Side-chain requirements for a minibinder against a bacterial glutathione S-transferase

A small helical binder must pay for stripping water from a surface that mixes aromatic and aliphatic side chains with charged groups and exposed loop backbone. That is the problem posed by this site on glutathione S-transferase from Enterobacteriaceae, which is approached here with a 64-residue minibinder. All structures and binding effects described are computed with a model, and none is measured.

Target sequence: MKLYIADKTCSEAIQIVAHQMALKLELIHVDFASNTTSNGEDFRSVNPLFYVPALVTDEQETLTEGLVILNWLADRNPEAGLAPVPGTMARVNHDQLMTFIATEIQQRHVPLMRKLMTEEGKAWMSGKIIAAYQLLDNRLADGRSYLTGEKLTIADAYLWATFWSERSGVDIHHLQYIQSWKKRMDMHPAVQQALQDEMDIVTRHRSLLSA

Starting binder sequence: MSDEERFDEEALRALYDYAGDGAELDEVVDAFREEHPDSAAGFTDEELLERMKELMADRFLRFR

The two are predicted to dock like this:
Amino acid sequence: MKLYIADKTCSEAIQIVAHQMALKLELIHVDFASNTTSNGEDFRSVNPLFYVPALVTDEQETLTEGLVILNWLADRNPEAGLAPVPGTMARVNHDQLMTFIATEIQQRHVPLMRKLMTEEGKAWMSGKIIAAYQLLDNRLADGRSYLTGEKLTIADAYLWATFWSERSGVDIHHLQYIQSWKKRMDMHPAVQQALQDEMDIVTRHRSLLSA
Amino acid sequence: MSDEERFDEEALRALYDYAGDGAELDEVVDAFREEHPDSAAGFTDEELLERMKELMADRFLRFR
């Protein structure tokens, strides 16, 4: 399967999950500055929306949306325990958490990171993001290691890969449990391996562009 | 590649390298002038800032 990625994006969540389940993915770097891919493909032919991540399956199906790709991978390998079994209330609650991350964290950071908002708009959006992180901090306050308990799930990978508070200028340093969770995730072998693989392909592709 | 295409690639690279880490757009303009003085020559800071805003709107943060 091919995964189209870029550094500093939510595509990192899929890379983390792949390492956690020992799934080998062919990584294709999309360089948005030059409009090139590391394998020479035209990325608009792969995903007309021109977003990463995109996953091309062995059956040649193109999957888009990081949340959708994460759920699809978890459901194909249920023994990895990366999501609750479909059709259970535990799965409904987990889907609520995944959707919360996608809408209240990821999509609220993006307008701030574009640097195009008015001061009033920035203040309003920052307040919404802080409130969202406060709810996640409350969730972690019982001493659990991860968002759903003692086991890392696709929700932890997704939140980690969208943890853009410094880049969006949102101050959440006072939220002690989310900060402890972030440090735990930073040291996780699957996270470190995903970042190393990403750095390797990005560096190689960018060096070829300057040759 | 045209001079305009090279300019846009250089500007987008500066956006990804600096604004992608949280820099404000005026800081990105300053970095662009330092790193690409020939491409920045003949443009005011206001003109560079306006182009940076257009690229931010249209071509930056392509992920979901």

In the starting model, the binder's first helix lies along target Asp31 to Ser34 and forms salt bridges with target Asp31, Arg206 and Lys8. Binder Leu25 and Met56 meet the target loop around Lys115. The binder's tail, Phe60 to Arg64, runs from target Arg114 toward Val52 and Glu65. Substitutions always refer to the binder, and each trial is built on and compared with the current lead, initially the starting design.

Trial 1 introduces p.Tyr16Leu + p.Arg62Asn, and predicted affinity falls sharply. The model no longer places the binder with confidence. In the lead, binder Tyr16 rests on target Phe32, while binder Arg62 lies against target Phe32 and Tyr51 and hydrogen-bonds to the backbone of Leu49, Phe50 and Val52. Asparagine is probably too short to span this loop, although the two substitutions are not separated.

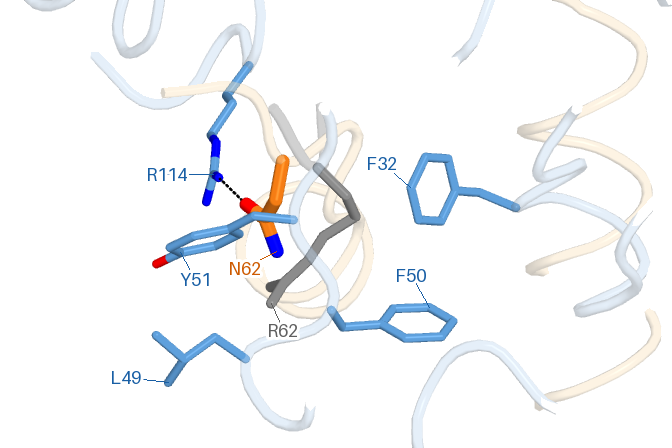
Close-up of p.Arg62Asn near target Phe32, Leu49, Phe50 and Tyr51, with the old side chain gray, the new one orange and target residues blue. The close-ups each come from a single predicted structure, whose polar contacts are dashed; only those that persist from model to model count as bonds in the text.

With p.Met56Leu + p.Phe60Val + p.Leu61Phe in trial 2, predicted affinity is essentially unchanged. Binder Leu56 keeps methionine's contacts with target Arg114 but not with Lys115. Binder Val60 retains the backbone hydrogen bond to Arg114, and Phe61 adds one while covering target Met113 and Arg114 as leucine did. Main-chain bonds depend little on side-chain identity, which may explain the tolerance. The lead stays.

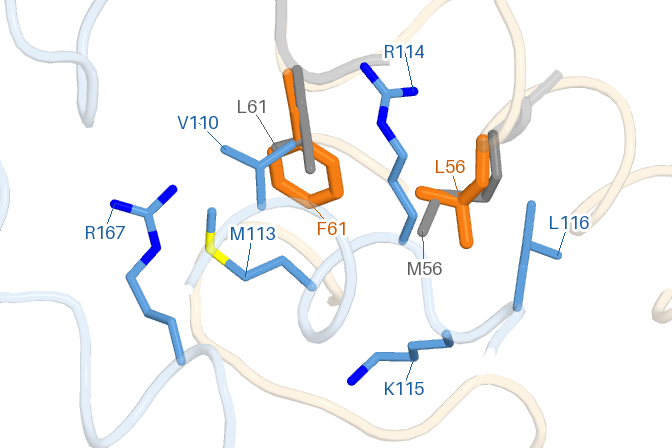
Close-up of p.Leu61Phe and p.Met56Leu beside target Met113, Arg114, Lys115 and Leu116.

Trial 3 combines p.Leu12Met + p.Arg13Lys + p.Phe63Leu, and the modelled interaction gets much weaker. Binder Met12 still contacts target Ala33, but Lys13 lacks arginine's salt bridge to target Asp31, and the bridge from binder Asp17 to target Arg206 also disappears. Binder Phe63 sat among target Thr9, Cys10, Val52, Val110 and Trp164; the smaller leucine misses both valines. Lost ion pairs and an underfilled pocket could each contribute.

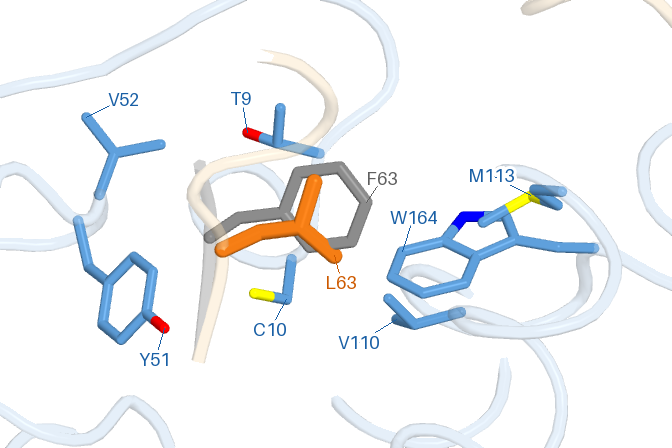
Close-up of p.Phe63Leu among target Thr9, Cys10, Val52, Val110 and Trp164.

The p.Gly22Phe + p.Leu61Phe variant of trial 4 is far inferior by the score. Its binding mode is uncertain. In the lead, binder Gly22 hydrogen-bonds through its backbone to target Lys115. Since Phe61 was accommodated in trial 2, suspicion falls more on position 22, where a bulky residue may distort a turn suited to glycine.

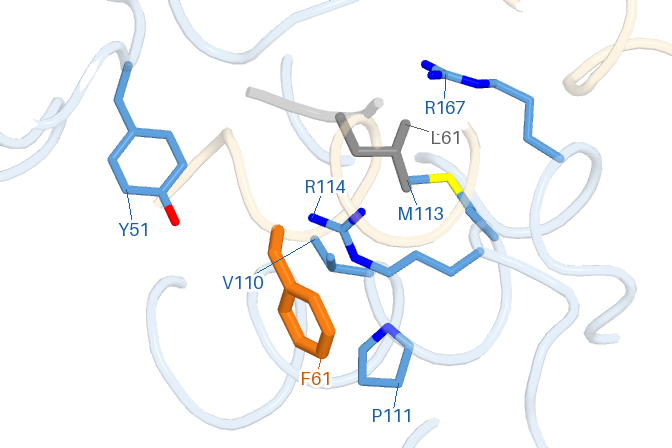
Close-up of p.Leu61Phe near target Met113 and Arg114, with the variant laid onto the earlier design's pose.

In trial 5, p.Tyr16Phe + p.Ala23Asn is predicted to bind more weakly. Without its hydroxyl, the ring at binder position 16 contacts target Asp7 instead of Phe32. Binder Asn23, like the alanine before it, only grazes target Lys115. These modest shifts do not clearly account for the decline.

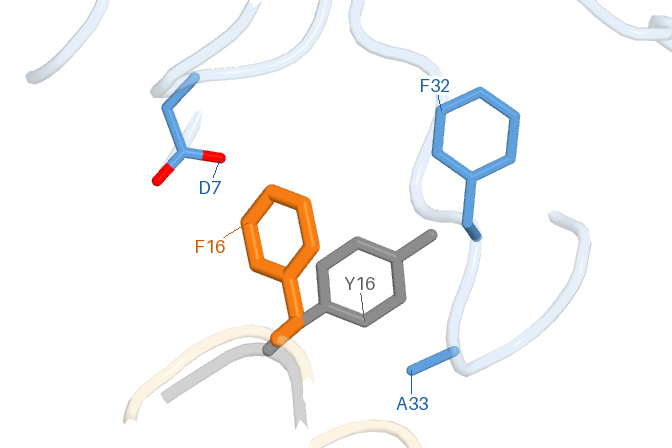
Close-up of p.Tyr16Phe near target Asp7, Phe32 and Ala33.

Trial 6 tests p.Glu9Trp + p.Arg13Gln, and the modelled interface deteriorates greatly. Binder Trp9 lies on target Ser34, as glutamate did, with no new partner for its large ring. Neutral Gln13 cannot form the salt bridge to target Asp31, and binder Asp17 again loses target Arg206. Packing from binder Tyr16 to target Phe32 and from binder Met56 to target Lys115 also goes. The parallel with trial 3 suggests that Arg13 helps seat the first helix, despite its proximity to the like-charged Arg206.

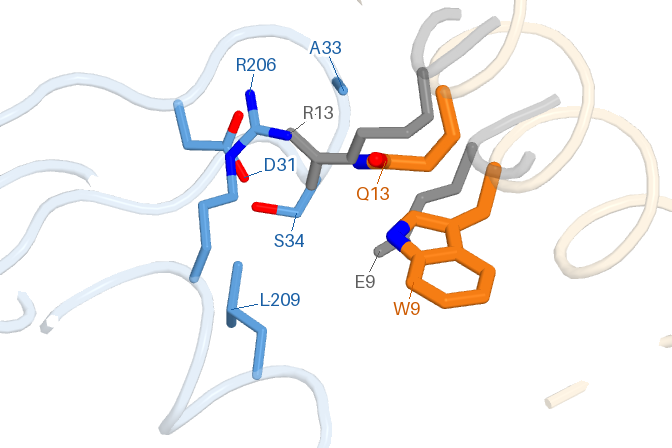
Close-up of p.Arg13Gln and p.Glu9Trp beside target Asp31, Ala33, Ser34 and Arg206.

For p.Glu9Ala + p.Phe63Gln, in trial 7, predicted affinity falls steeply. Binder Ala9 gives up the contact with target Ser34. Binder Gln63 stays in the pocket and hydrogen-bonds to the backbone of target Cys10, but no longer reaches Val110. A polar amide is plausibly a poor exchange for a phenyl ring in these largely nonpolar surroundings, even when it finds a partner.

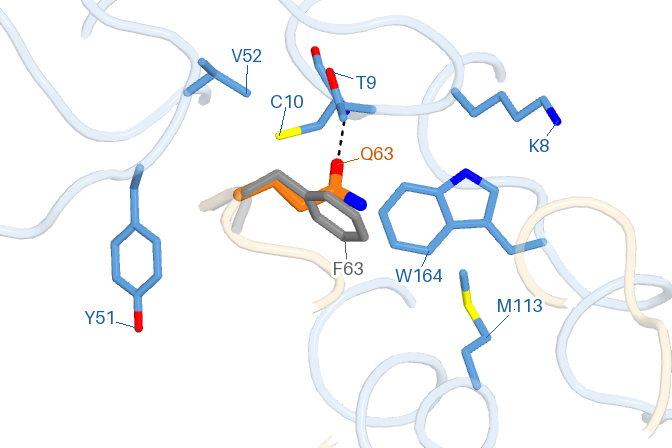
Close-up of p.Phe63Gln among target Thr9, Cys10, Val52 and Trp164.

Trial 8 applies p.Met56Thr + p.Arg59Gln, and the design is predicted to bind far more weakly. No reliable complex emerges. In the lead, binder Arg59 merely brushes target Phe32, Ala33 and Asn35, whereas Met56 lies against target Arg114 and Lys115. Short, β-branched threonine may cover their aliphatic stems poorly and is also less favorable in a helix.

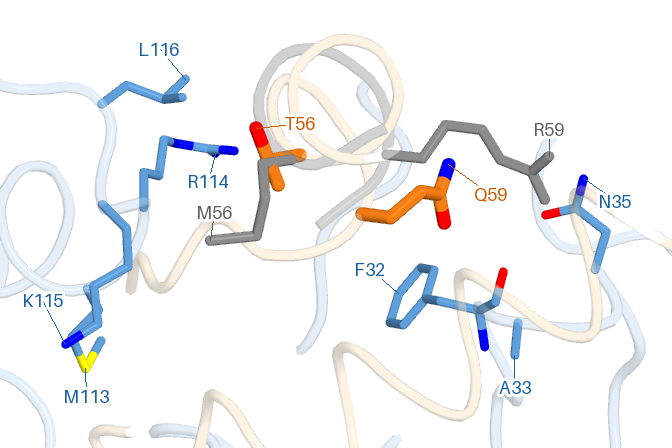
Close-up of p.Met56Thr and p.Arg59Gln near target Phe32, Asn35, Arg114 and Lys115, with the variant laid onto the earlier design's pose.

Under p.Asp21Lys + p.Phe60Gly + p.Arg62Lys in trial 9, the modelled interaction gets far weaker. The binder's placement is unresolved, so any explanation rests on the lead. Binder Lys21 would present a positive charge to target Lys8, which aspartate paired with. Glycine may loosen the tail, and Lys62 lacks the flat guanidinium group suited to bonding with the target's Leu49 and Phe50 backbone.

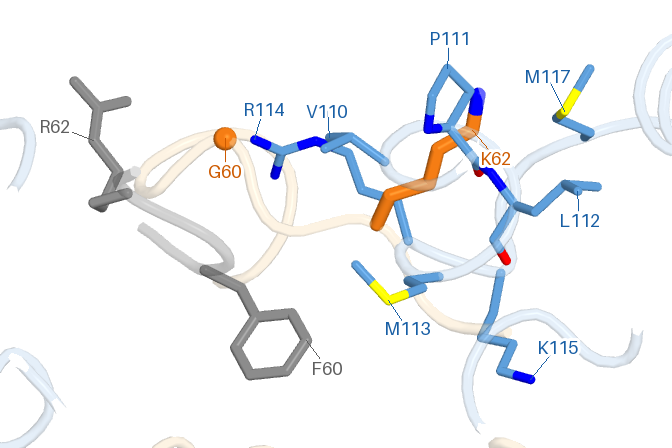
Close-up of p.Arg62Lys and p.Phe60Gly near target Val110 to Lys115, with the variant laid onto the earlier design's pose.

Trial 10 makes p.Arg13Lys + p.Asp17Asn + p.Arg64Glu, and the result is greatly inferior by the score. Again the model settles on no trustworthy arrangement. Each replaced residue formed a salt bridge, to target Asp31, Arg206 and Glu65 respectively. Binder Asn17 removes a charge, and Glu64 would be expected to repel target Glu65, but their individual costs are unknown.

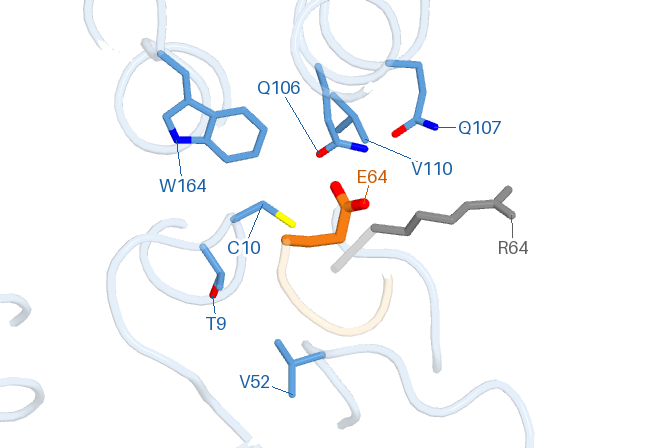
Close-up of p.Arg64Glu near target Cys10, Val52, Gln106 and Gln107, with the variant laid onto the earlier design's pose.

With p.Leu25Arg + p.Met56Gln + p.Phe63Arg in trial 11, predicted affinity falls by a wide margin. The docking is too uncertain to give new contacts. Binder Leu25 and Met56 had both offered nonpolar surface to target Lys115, and Phe63 had filled the pocket by target Trp164. Placing a cation beside that lysine and burying another in the pocket are both likely to be costly.

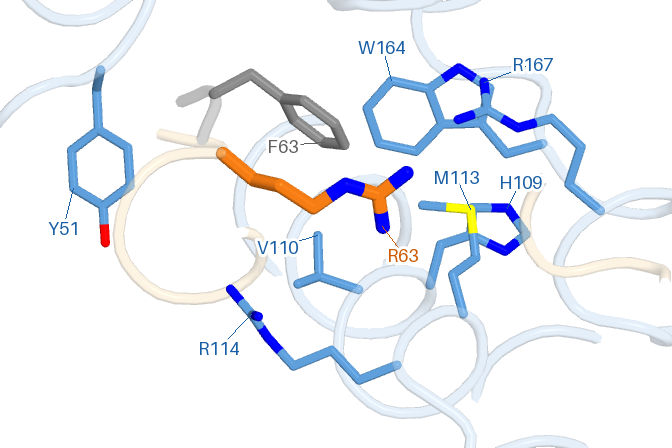
Close-up of p.Phe63Arg near target Val110, Met113, Trp164 and Arg167, with the variant laid onto the earlier design's pose.

Trial 12 brings p.Leu12Tyr + p.Tyr16Glu + p.Arg59Lys, and the modelled interaction stays about as strong. Binder Glu16 leaves target Phe32 and sits near the like-charged Asp31, but binder Tyr12 now covers Phe32 as well as Ala33, perhaps compensating. Binder Lys59 has no persistent partner, and Phe63 loses target Val110, so that contact alone seems dispensable. The lead is retained.

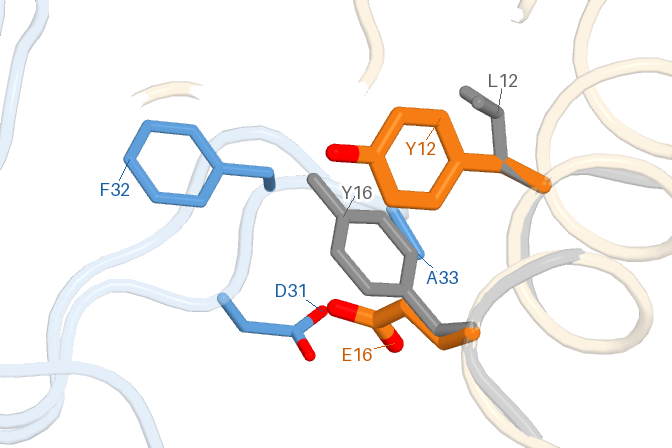
Close-up of p.Tyr16Glu and p.Leu12Tyr beside target Asp31, Phe32 and Ala33.

In trial 13, p.Leu12Lys + p.Met56Leu is predicted to bind more tightly. Binder Lys12 keeps the contact with target Ala33. Binder Leu56 still lies on target Arg114, although it loses its backbone bond there and its contact with Lys115. Binder Tyr16 gains hydrogen bonds and packing with target Asp7, while binder Gly22 and Phe60 lose their backbone bonds to the target. This mixed exchange does not reveal the source of the gain. Both substitutions are carried forward in the new lead.

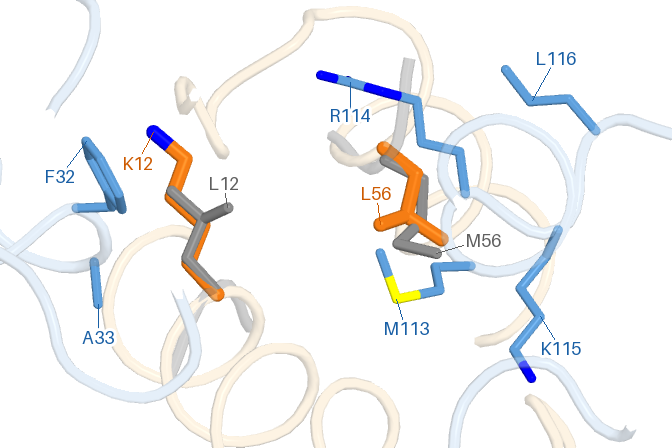
Close-up of p.Met56Leu and p.Leu12Lys near target Phe32, Ala33, Arg114 and Lys115.

Trial 14 adds p.Leu61Phe + p.Phe63Tyr, and the modelled interface deteriorates. Binder Phe61 keeps the backbone bond to target Arg114 but loses the contact that leucine makes with target Phe32 in this lead. Binder Tyr63 touches the same target residues as phenylalanine, namely Thr9, Val52, Met113 and Trp164. Its hydroxyl finds no hydrogen bond to the target and may be desolvated without compensation.

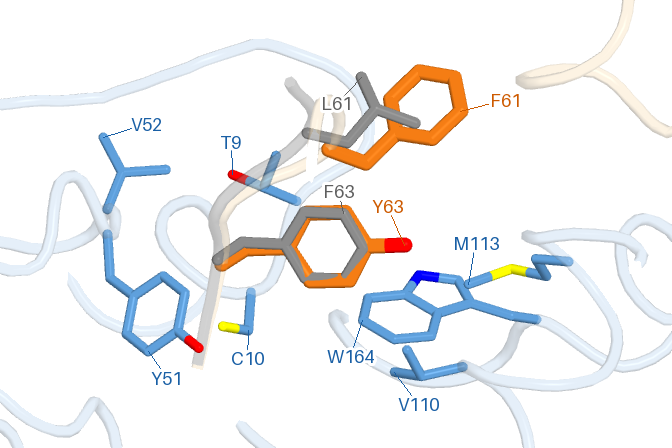
Close-up of p.Phe63Tyr and p.Leu61Phe near target Thr9, Val52, Met113 and Trp164.

The p.Ala19Asp + p.Leu61Phe design of trial 15 is inferior by the score. Binder Asp19 gains a salt bridge to target Arg167, and Phe61 lies against target Phe32 and Arg114. However, binder Asp21 and Glu24 lose their bridges to target Lys8 and Lys115. The new ion pair may come at the expense of the existing ones.

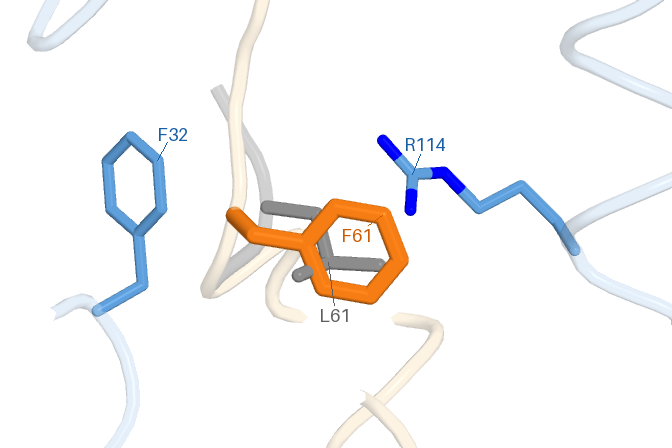
Close-up of p.Leu61Phe with target Phe32 and Arg114.

Trial 16 introduces p.Ala11Val + p.Tyr16Leu + p.Phe60Val, and predicted affinity rises. Binder position 11 has no lasting target contact before or after, and Val60 only skims the target Phe32 that phenylalanine leaned on. Binder Leu16 trades tyrosine's contacts with target Asp7, Lys8 and Phe32 for packing on Ala33. Binder Glu9 now also touches Ala33, Lys12 hydrogen-bonds to its backbone, and binder Ala57 gains a backbone bond to target Arg114. Smaller side chains may let the helix settle more closely, though no substitution is isolated. All three are kept, and the tolerance of Leu16 points to Asn62 as the likelier liability in trial 1.

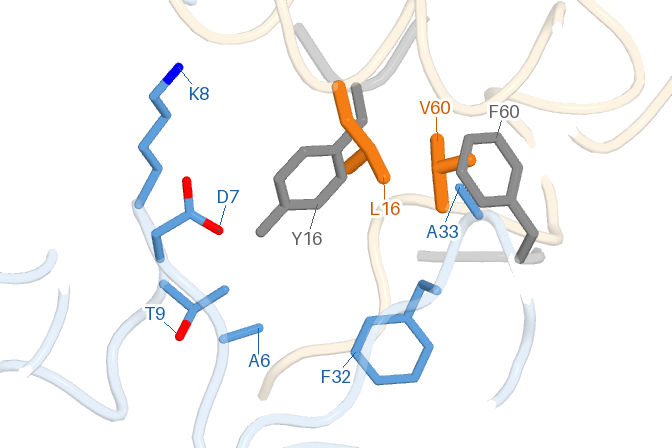
Close-up of p.Tyr16Leu and p.Phe60Val near target Asp7, Lys8, Phe32 and Ala33.

The best design overall is that of trial 16, carrying p.Ala11Val + p.Leu12Lys + p.Tyr16Leu + p.Met56Leu + p.Phe60Val. It is predicted to bind far more tightly than the start, with a confidently modelled interface.

Final binder sequence: MSDEERFDEEVKRALLDYAGDGAELDEVVDAFREEHPDSAAGFTDEELLERMKELLADRVLRFR

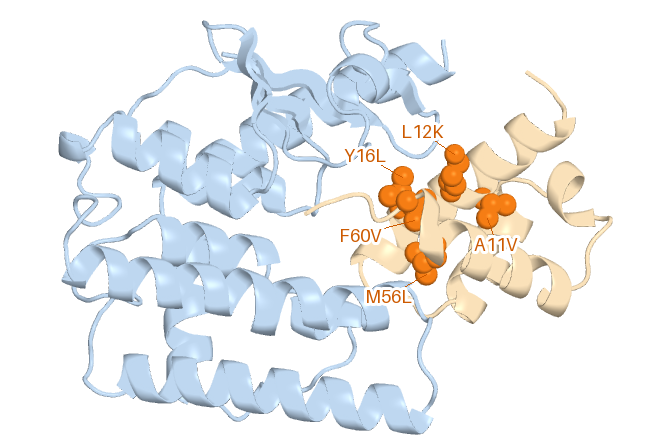
The whole final complex, with the target pale blue, the binder pale orange and the side chains that differ from the start shown as orange spheres.

The predictions favor an intact binder tail, with the caveat that every trial changes several residues. Arg62 spans the target loop from Leu49 to Val52, Phe63 fills the pocket of target Thr9, Cys10, Val52, Met113 and Trp164, and Arg64 pairs with target Glu65. They also favor complementary charges: binder Arg13 opposite target Asp31, Asp17 opposite Arg206, Asp21 opposite Lys8 and Glu24 opposite Lys115. Leucines at binder positions 25, 56 and 61 suit the stretch from target Met113 to Lys115. Binder positions 12, 16 and 60 are more permissive, with lysine, leucine and valine in the preferred combination.

The changes to avoid, by these predictions, are replacing Arg13 or Arg62, even with lysine, putting a smaller or more polar residue at 63, making 56 polar, adding bulk at Gly22, and reversing the charge of a salt bridge. Phenylalanine at 61 appears in no improved design.